Interviewer: The starting design is a nanobody against an anti-sigma factor antagonist from Amycolatopsis, with each chain numbered sequentially.

Target: MIEGPPARVNFALELTSTGAATVLKAIGEIDASVSGELRDRLAAAIEAGAPVLADLSEVTFCDSTGLTALIHAHRAAVAAGTRFVLVTKQRAVLRPISLLGLAEILEIHPDVEAARTALG

Starting nanobody: QVQLVETGGGLVQAGGSLRLSCATSGFIFSNDIVGWYRQAPGKERELVASILAGGLTLYADSVKGRFTISRDNAKNTISLEMNSLKPDDTAVYYCNIYRFGSDEPDNWGQGTQVTVSS

Predicted structure:
Amino acid sequence: MIEGPPARVNFALELTSTGAATVLKAIGEIDASVSGELRDRLAAAIEAGAPVLADLSEVTFCDSTGLTALIHAHRAAVAAGTRFVLVTKQRAVLRPISLLGLAEILEIHPDVEAARTALG
Amino acid sequence: QVQLVETGGGLVQAGGSLRLSCATSGFIFSNDIVGWYRQAPGKERELVASILAGGLTLYADSVKGRFTISRDNAKNTISLEMNSLKPDDTAVYYCNIYRFGSDEPDNWGQGTQVTVSS
């Protein structure tokens, strides 16, 4: 089991602000080793109050811990009145979301431009 | 490919209870998402309840407080306790296991019919 260092070669997390939204881009594989960081970064961005875009377009694997982070982010966003959107076309992310009935709750866009248009 | 067999359905009066059981052809891994789904005539299949890794449970709003999903890894089974049944719960019920990292297409069993009469 790979322990703890934040510099994993197969995962990166980039945060930017566009003035209209906070964009958090995840790249690679989301599993238990990185899901805590994802959860904490999403929570902080949601607390800041601007719309949050989680760009998962380059995420190729997302296990149950990653999904749990997204569900917690959604719940936090609803509680805070903050808009939270996802970007992905990846089956590895979309398939379990569909099976859990979350596609009706989570706002998902196929690319960043579609998401930005929706955010206004 | 995991094979799924749902049992425990039947005809019950409104207010009654049923316990559904799902047997699987292989082990249920701790990281699998397990769930119960249902499909009423003329409707799309919908999630009823699920368990994610770490024990997070999700329930459709229409069944919260009445249904309980559980898993028994020693028996390779997934169960759904259904109480206070309503005619609107009438449907074919299916279990499913989603295994991360699999490219396998959706694999559904035959399901078990639950009919709730008023």

How does it sit?

Designer: Binder I33, L47, L52 and L58 surround L100, on a target helix. In CDR3, Y98 lies against target R95, P96 and L99, F100 covers the target's F61 to S64 stretch, and D106 forms a salt bridge with target R95. All structures and binding changes here come from prediction, not laboratory measurement.

Interviewer: With that as the reference, what does N31Y in CDR1 do?

Designer: It is predicted to weaken binding. The asparagine only grazes target D63 and S64, and with tyrosine the binder has no reliable placement. The ring may be too bulky there.

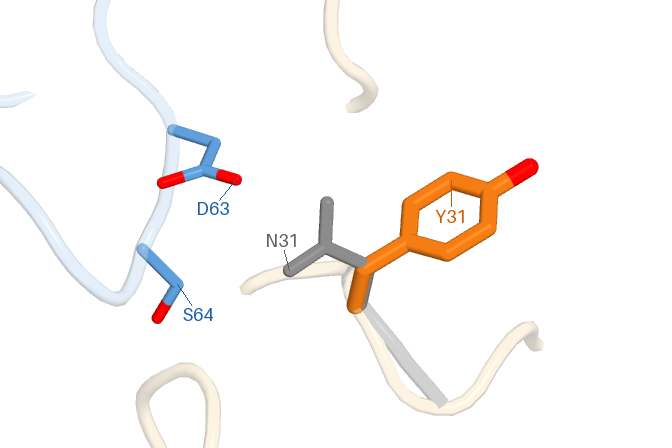
N31Y overlaid on the earlier pose near target D63 and S64, with the old side chain gray, the new orange and the target blue. Only one of the repeated predictions is pictured each time, with dashes for its possible hydrogen bonds; the discussion ignores those that don't recur across predictions.

Interviewer: And I33V, L58N and Y98N, one in each CDR?

Designer: A large predicted loss, with no dependable pose. All three original side chains touch the target's L99 and L100 patch, so smaller or more polar replacements probably strip away hydrophobic contact.

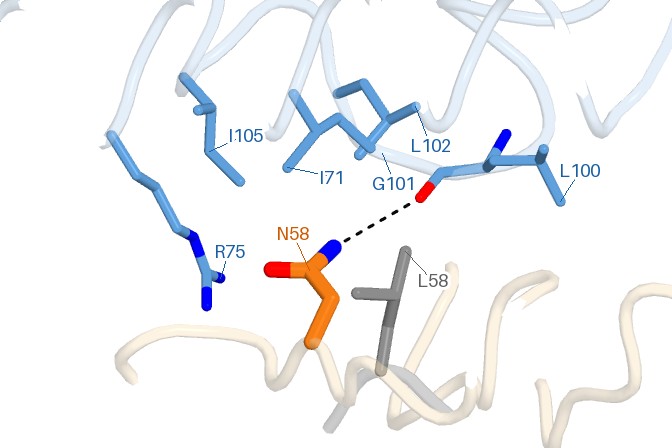
L58N with target L100, G101 and L102.

Interviewer: What about P105F in CDR3?

Designer: Predicted binding is essentially unchanged. Unlike proline, the ring reaches target L99 and L100, but binder Y37, L47 and L52 lose contacts with those leucines, which may cancel the benefit.

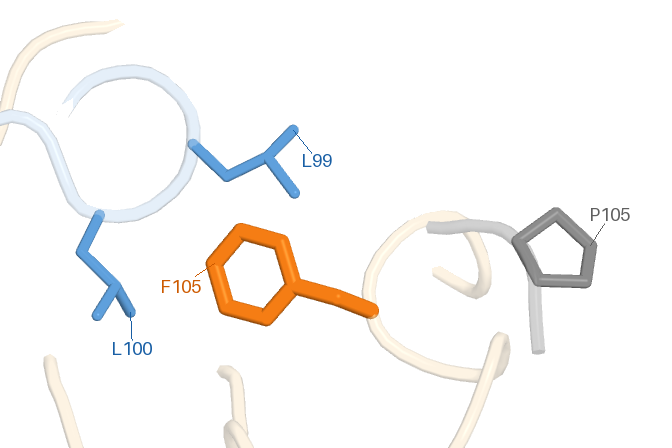
P105F by target L99 and L100, with the old binder overlaid on the new pose.

Interviewer: The next step combines L52P and A53S in CDR2 with F100H.

Designer: The calculation is about neutral. Positions 52 and 53 keep their contacts. Histidine gives up packing against target L67 and P96 for hydrogen bonds to S64 and the C62 backbone, apparently an even trade.

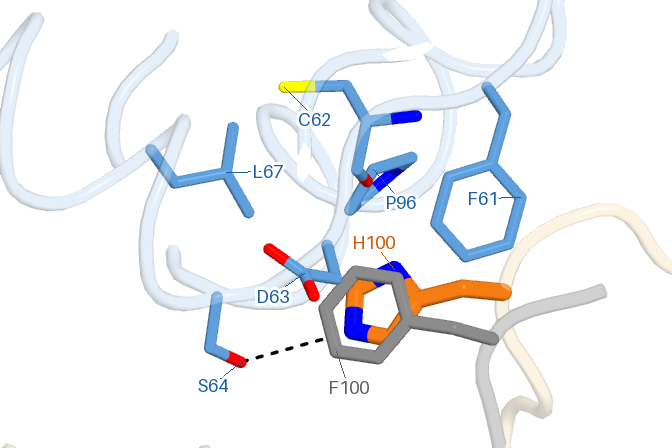
F100H among target F61 to S64, L67 and P96.

Interviewer: How about L52F, F100Y and P105R?

Designer: A large predicted gain, and all three enter the reference. The pose shifts, with binder F52 reaching target T68, I71 and L102, while Y100 and R105 hardly touch the target. The larger ring at 52 plausibly suits that mostly hydrophobic surface, though no substitution is isolated.

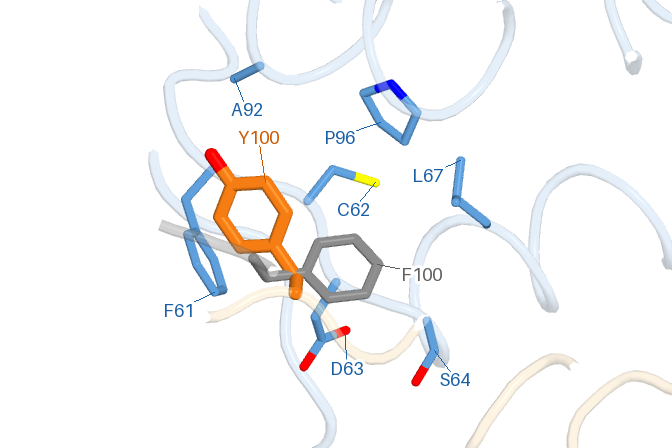
F100Y with target F61, D63 and neighbors.

Interviewer: Then A53N, T57V and D103S?

Designer: The calculation disfavors them. Binder 53 still hydrogen-bonds to target T68, now through its side chain, and 57 keeps its backbone bond to target R75. Position 103 loses only a faint contact with target R95, so the contacts offer little explanation.

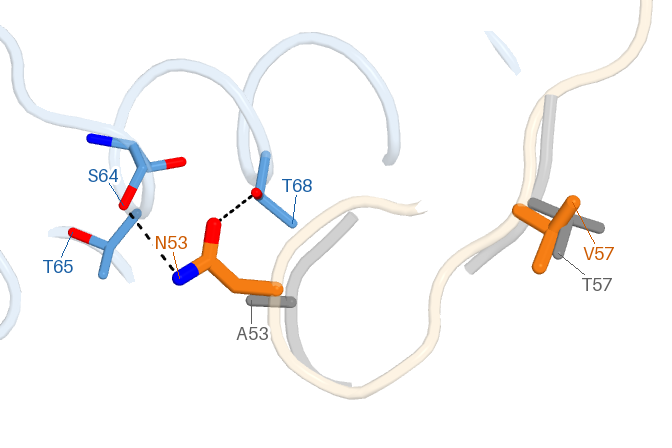
A53N and T57V with target S64, T65 and T68.

Interviewer: What happens with I33F?

Designer: Predicted binding is weaker. The ring keeps isoleucine's contacts with target S64, L67 and L100 and adds D63 and P96, while binder Y37 loses target L100. Touching more residues is evidently not enough.

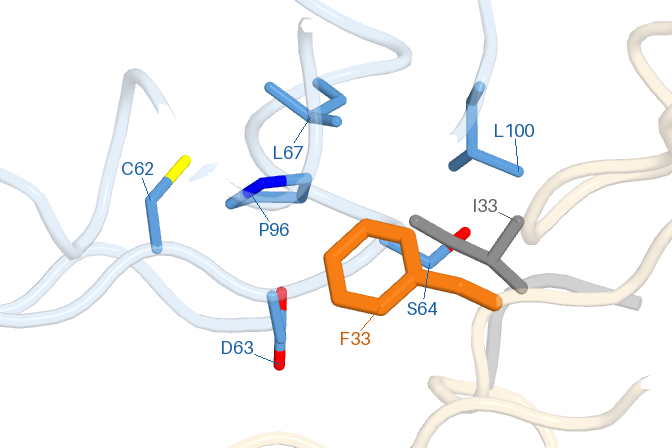
I33F near target D63, S64 and L100, with the old binder overlaid on the new pose.

Interviewer: And I33H?

Designer: It is predicted to strengthen binding, and joins the reference. The pose shifts, and histidine touches the same residues as phenylalanine but also hydrogen-bonds to the target's C62 backbone. That suggests this partly polar site prefers a ring that can bond.

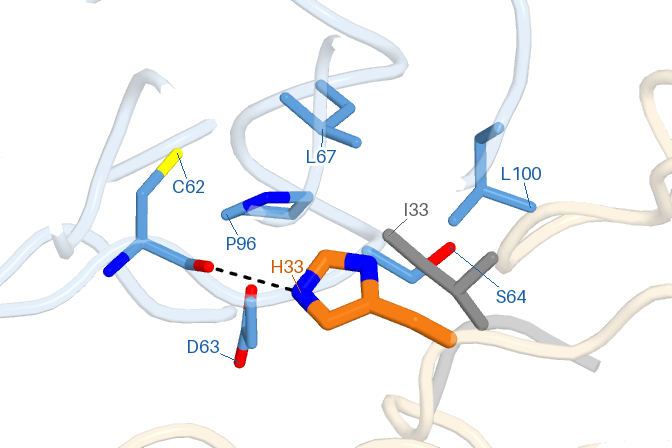
I33H near target C62, S64 and L100, with the old binder overlaid on the new pose.

Interviewer: What do F52L, Y100R and E104R do together?

Designer: Predicted binding is far weaker, and the pose becomes uncertain. Binder F52 had covered target L67, I71, L100 and L102, and Y100 had touched F61 and A92. Losing either ring, or adding positive charge, could be responsible.

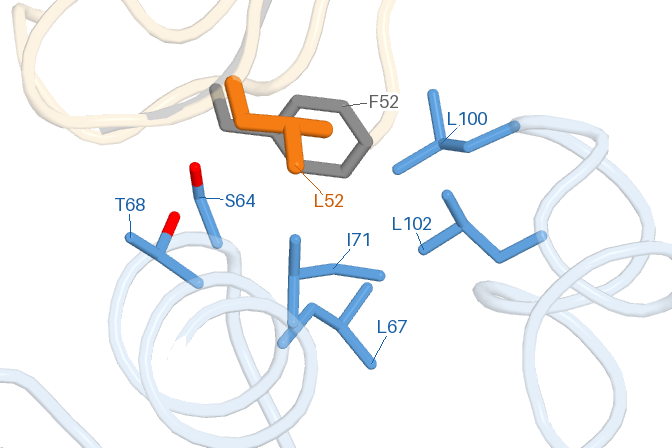
F52L among target L67, I71, L100 and L102.

Interviewer: And Y100T alone?

Designer: The calculation favors it, so it is carried forward. Position 100 leaves target F61 and A92 to rest against T65, its backbone bonding to S64. In the shifted pose, binder H33 bonds to target T68 and the S64 backbone. The smaller side chain may let CDR3 settle closer.

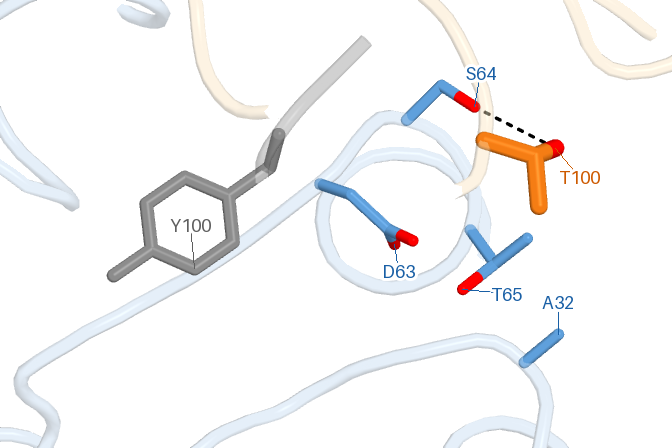
Y100T near target D63, S64 and T65, with the old binder overlaid on the new pose.

Interviewer: What about S102I, further along CDR3?

Designer: No real predicted change. Serine only brushes target F61, D63 and S64, and isoleucine finds no steady partner. Neighboring backbone bonds to the target disappear, at little apparent cost.

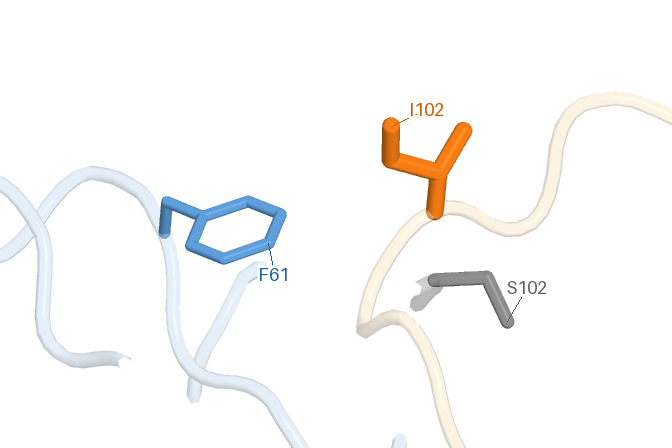
S102I near target F61, with the old binder overlaid on the new pose.

Interviewer: How does L58G fare?

Designer: It brings a large predicted loss. The leucine rests against target L102, which glycine cannot reach, and CDR3 loses contacts too. This leucine probably helps anchor the pose.

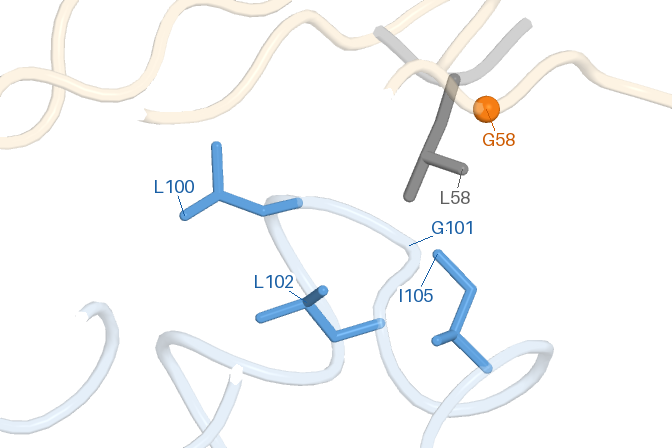
L58G with target L100, G101, L102 and I105.

Interviewer: And Y98G?

Designer: The calculation strongly disfavors it. Tyrosine lies against target D63, S64, L67, P96 and L100 and bonds to the C62 backbone. Glycine does none of this, the pose shifts, and binder H33 loses its bonds to target S64 and T68.

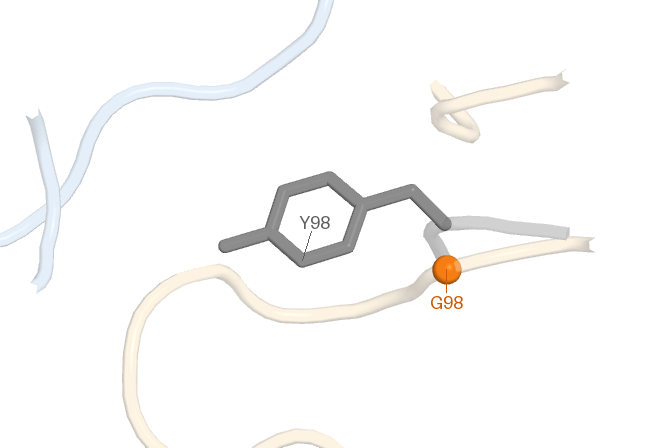
Y98G, with the old binder overlaid on the new pose and no target residue close enough to draw.

Interviewer: What about Y98D?

Designer: Predicted binding is much weaker, with no trustworthy pose. Aspartate lacks the ring and would put a negative charge near target D63 and the leucines, probably a poor match for both.

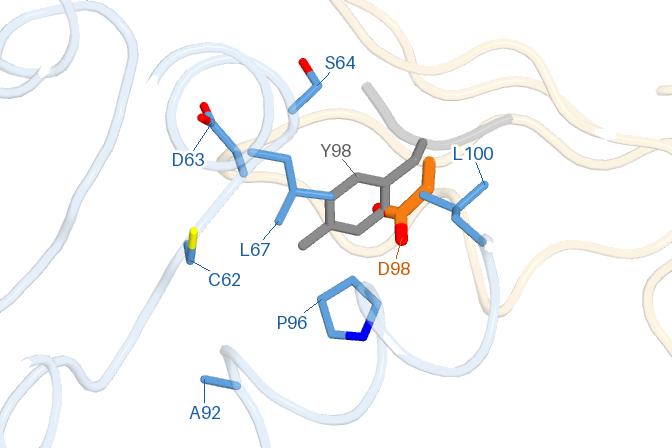
Y98D overlaid on the earlier pose near target D63, L67 and L100.

Interviewer: Next, N31F, G55R and T100V?

Designer: A large predicted loss, and the placement is unresolved. Binder N31 and T100 had bonded to target S64 through their backbones, while G55 only skimmed target R75. A ring at 31 echoes N31Y, and arginine might repel R75, but the causes cannot be separated.

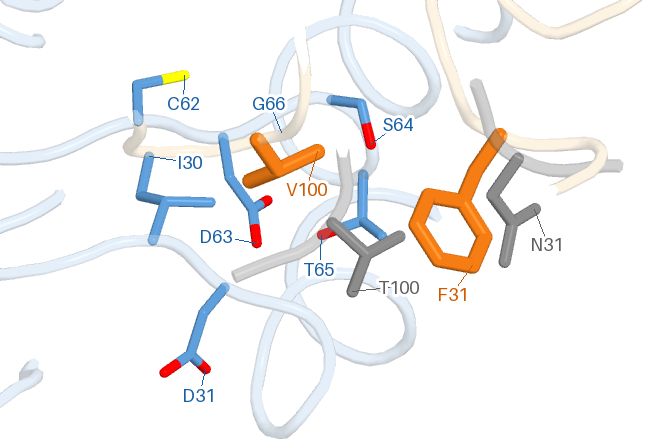
T100V and N31F overlaid on the earlier pose near target D63, S64 and T65.

Interviewer: And D103S by itself?

Designer: Predicted binding holds about level. Serine touches target F61 just as aspartate does, so the charge seems dispensable in this pose.

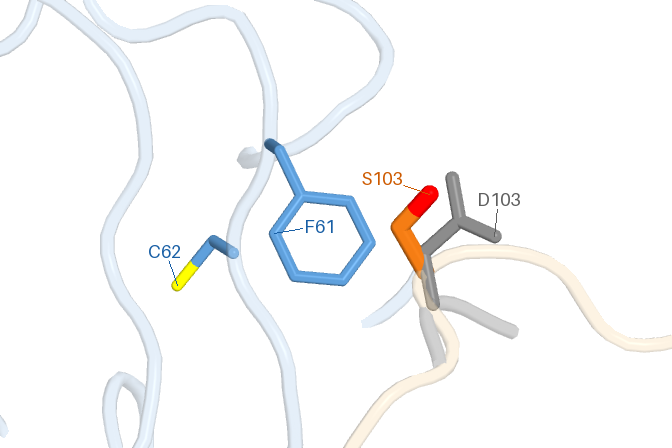
D103S beside target F61 and C62.

Interviewer: What about H33I, F52L and T100F?

Designer: They are predicted to weaken binding greatly. These are the starting residues, and much of the starting arrangement returns. Binder F100 covers target F61 to S64 again, but 33 and 52 touch only target L100, and the histidine's hydrogen bonds are gone.

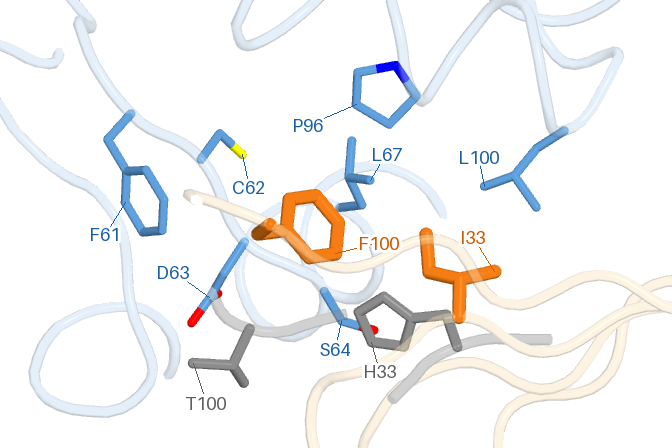
T100F and H33I near target F61, S64 and L100, with the old binder overlaid on the new pose.

Interviewer: And Y59W in CDR2?

Designer: It is heavily disfavored by the calculation, with no credible pose. The tyrosine scarcely meets target E104, so its contacts do not explain this.

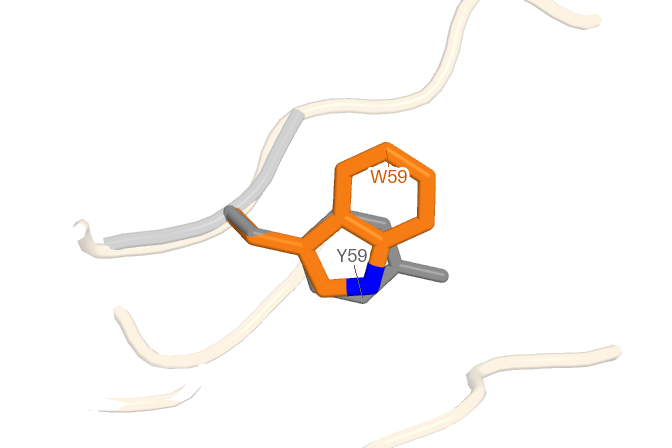
Y59W overlaid on the earlier pose, with no target residue close enough to draw.

Interviewer: What do Y98F, D103A and R105F do?

Designer: They give a predicted gain and enter the reference. Binder F98 keeps tyrosine's packing without the bond to target C62, and A103 still touches target F61. F105 reaches target L99 and L100, where arginine had no steady contact. That may help, although P105F was neutral earlier and nothing isolates it here.

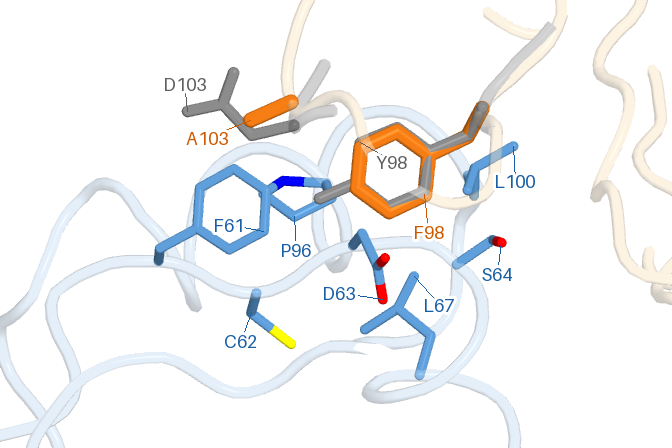
Y98F and D103A with target F61, D63, L67 and L100.

Interviewer: Which design comes out best overall?

Designer: That one, carrying I33H, L52F, Y98F, F100T, D103A and P105F. Its modelled interface is confident, and predicted binding is far stronger than at the start.

Final nanobody: QVQLVETGGGLVQAGGSLRLSCATSGFIFSNDHVGWYRQAPGKERELVASIFAGGLTLYADSVKGRFTISRDNAKNTISLEMNSLKPDDTAVYYCNIFRTGSAEFDNWGQGTQVTVSS

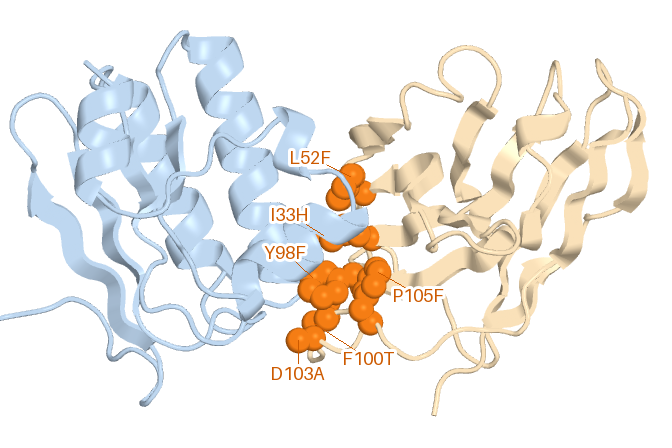
The final complex, with the target pale blue, the binder pale orange and side chains that differ from the start as orange spheres.

Interviewer: So what does this target want from a binder?

Designer: The predictions favor hydrophobic cover for the target's L67, I71, P96, L99, L100 and L102: an aromatic ring at binder 98 and leucine at 58, with phenylalanines at 52 and 105 supported only in combinations. At the target's polar edge, around S64, T65 and T68, they favor histidine at binder 33 and a small threonine at 100. Binder Y37 bonds to the target's L99 backbone, and D106 pairs with R95, though neither is varied. Binder 102 and 103 tolerate some change. The calculation disfavors glycine at binder 58, small or charged residues at 98, phenylalanine at 33, bulky rings at 31 and tryptophan at 59.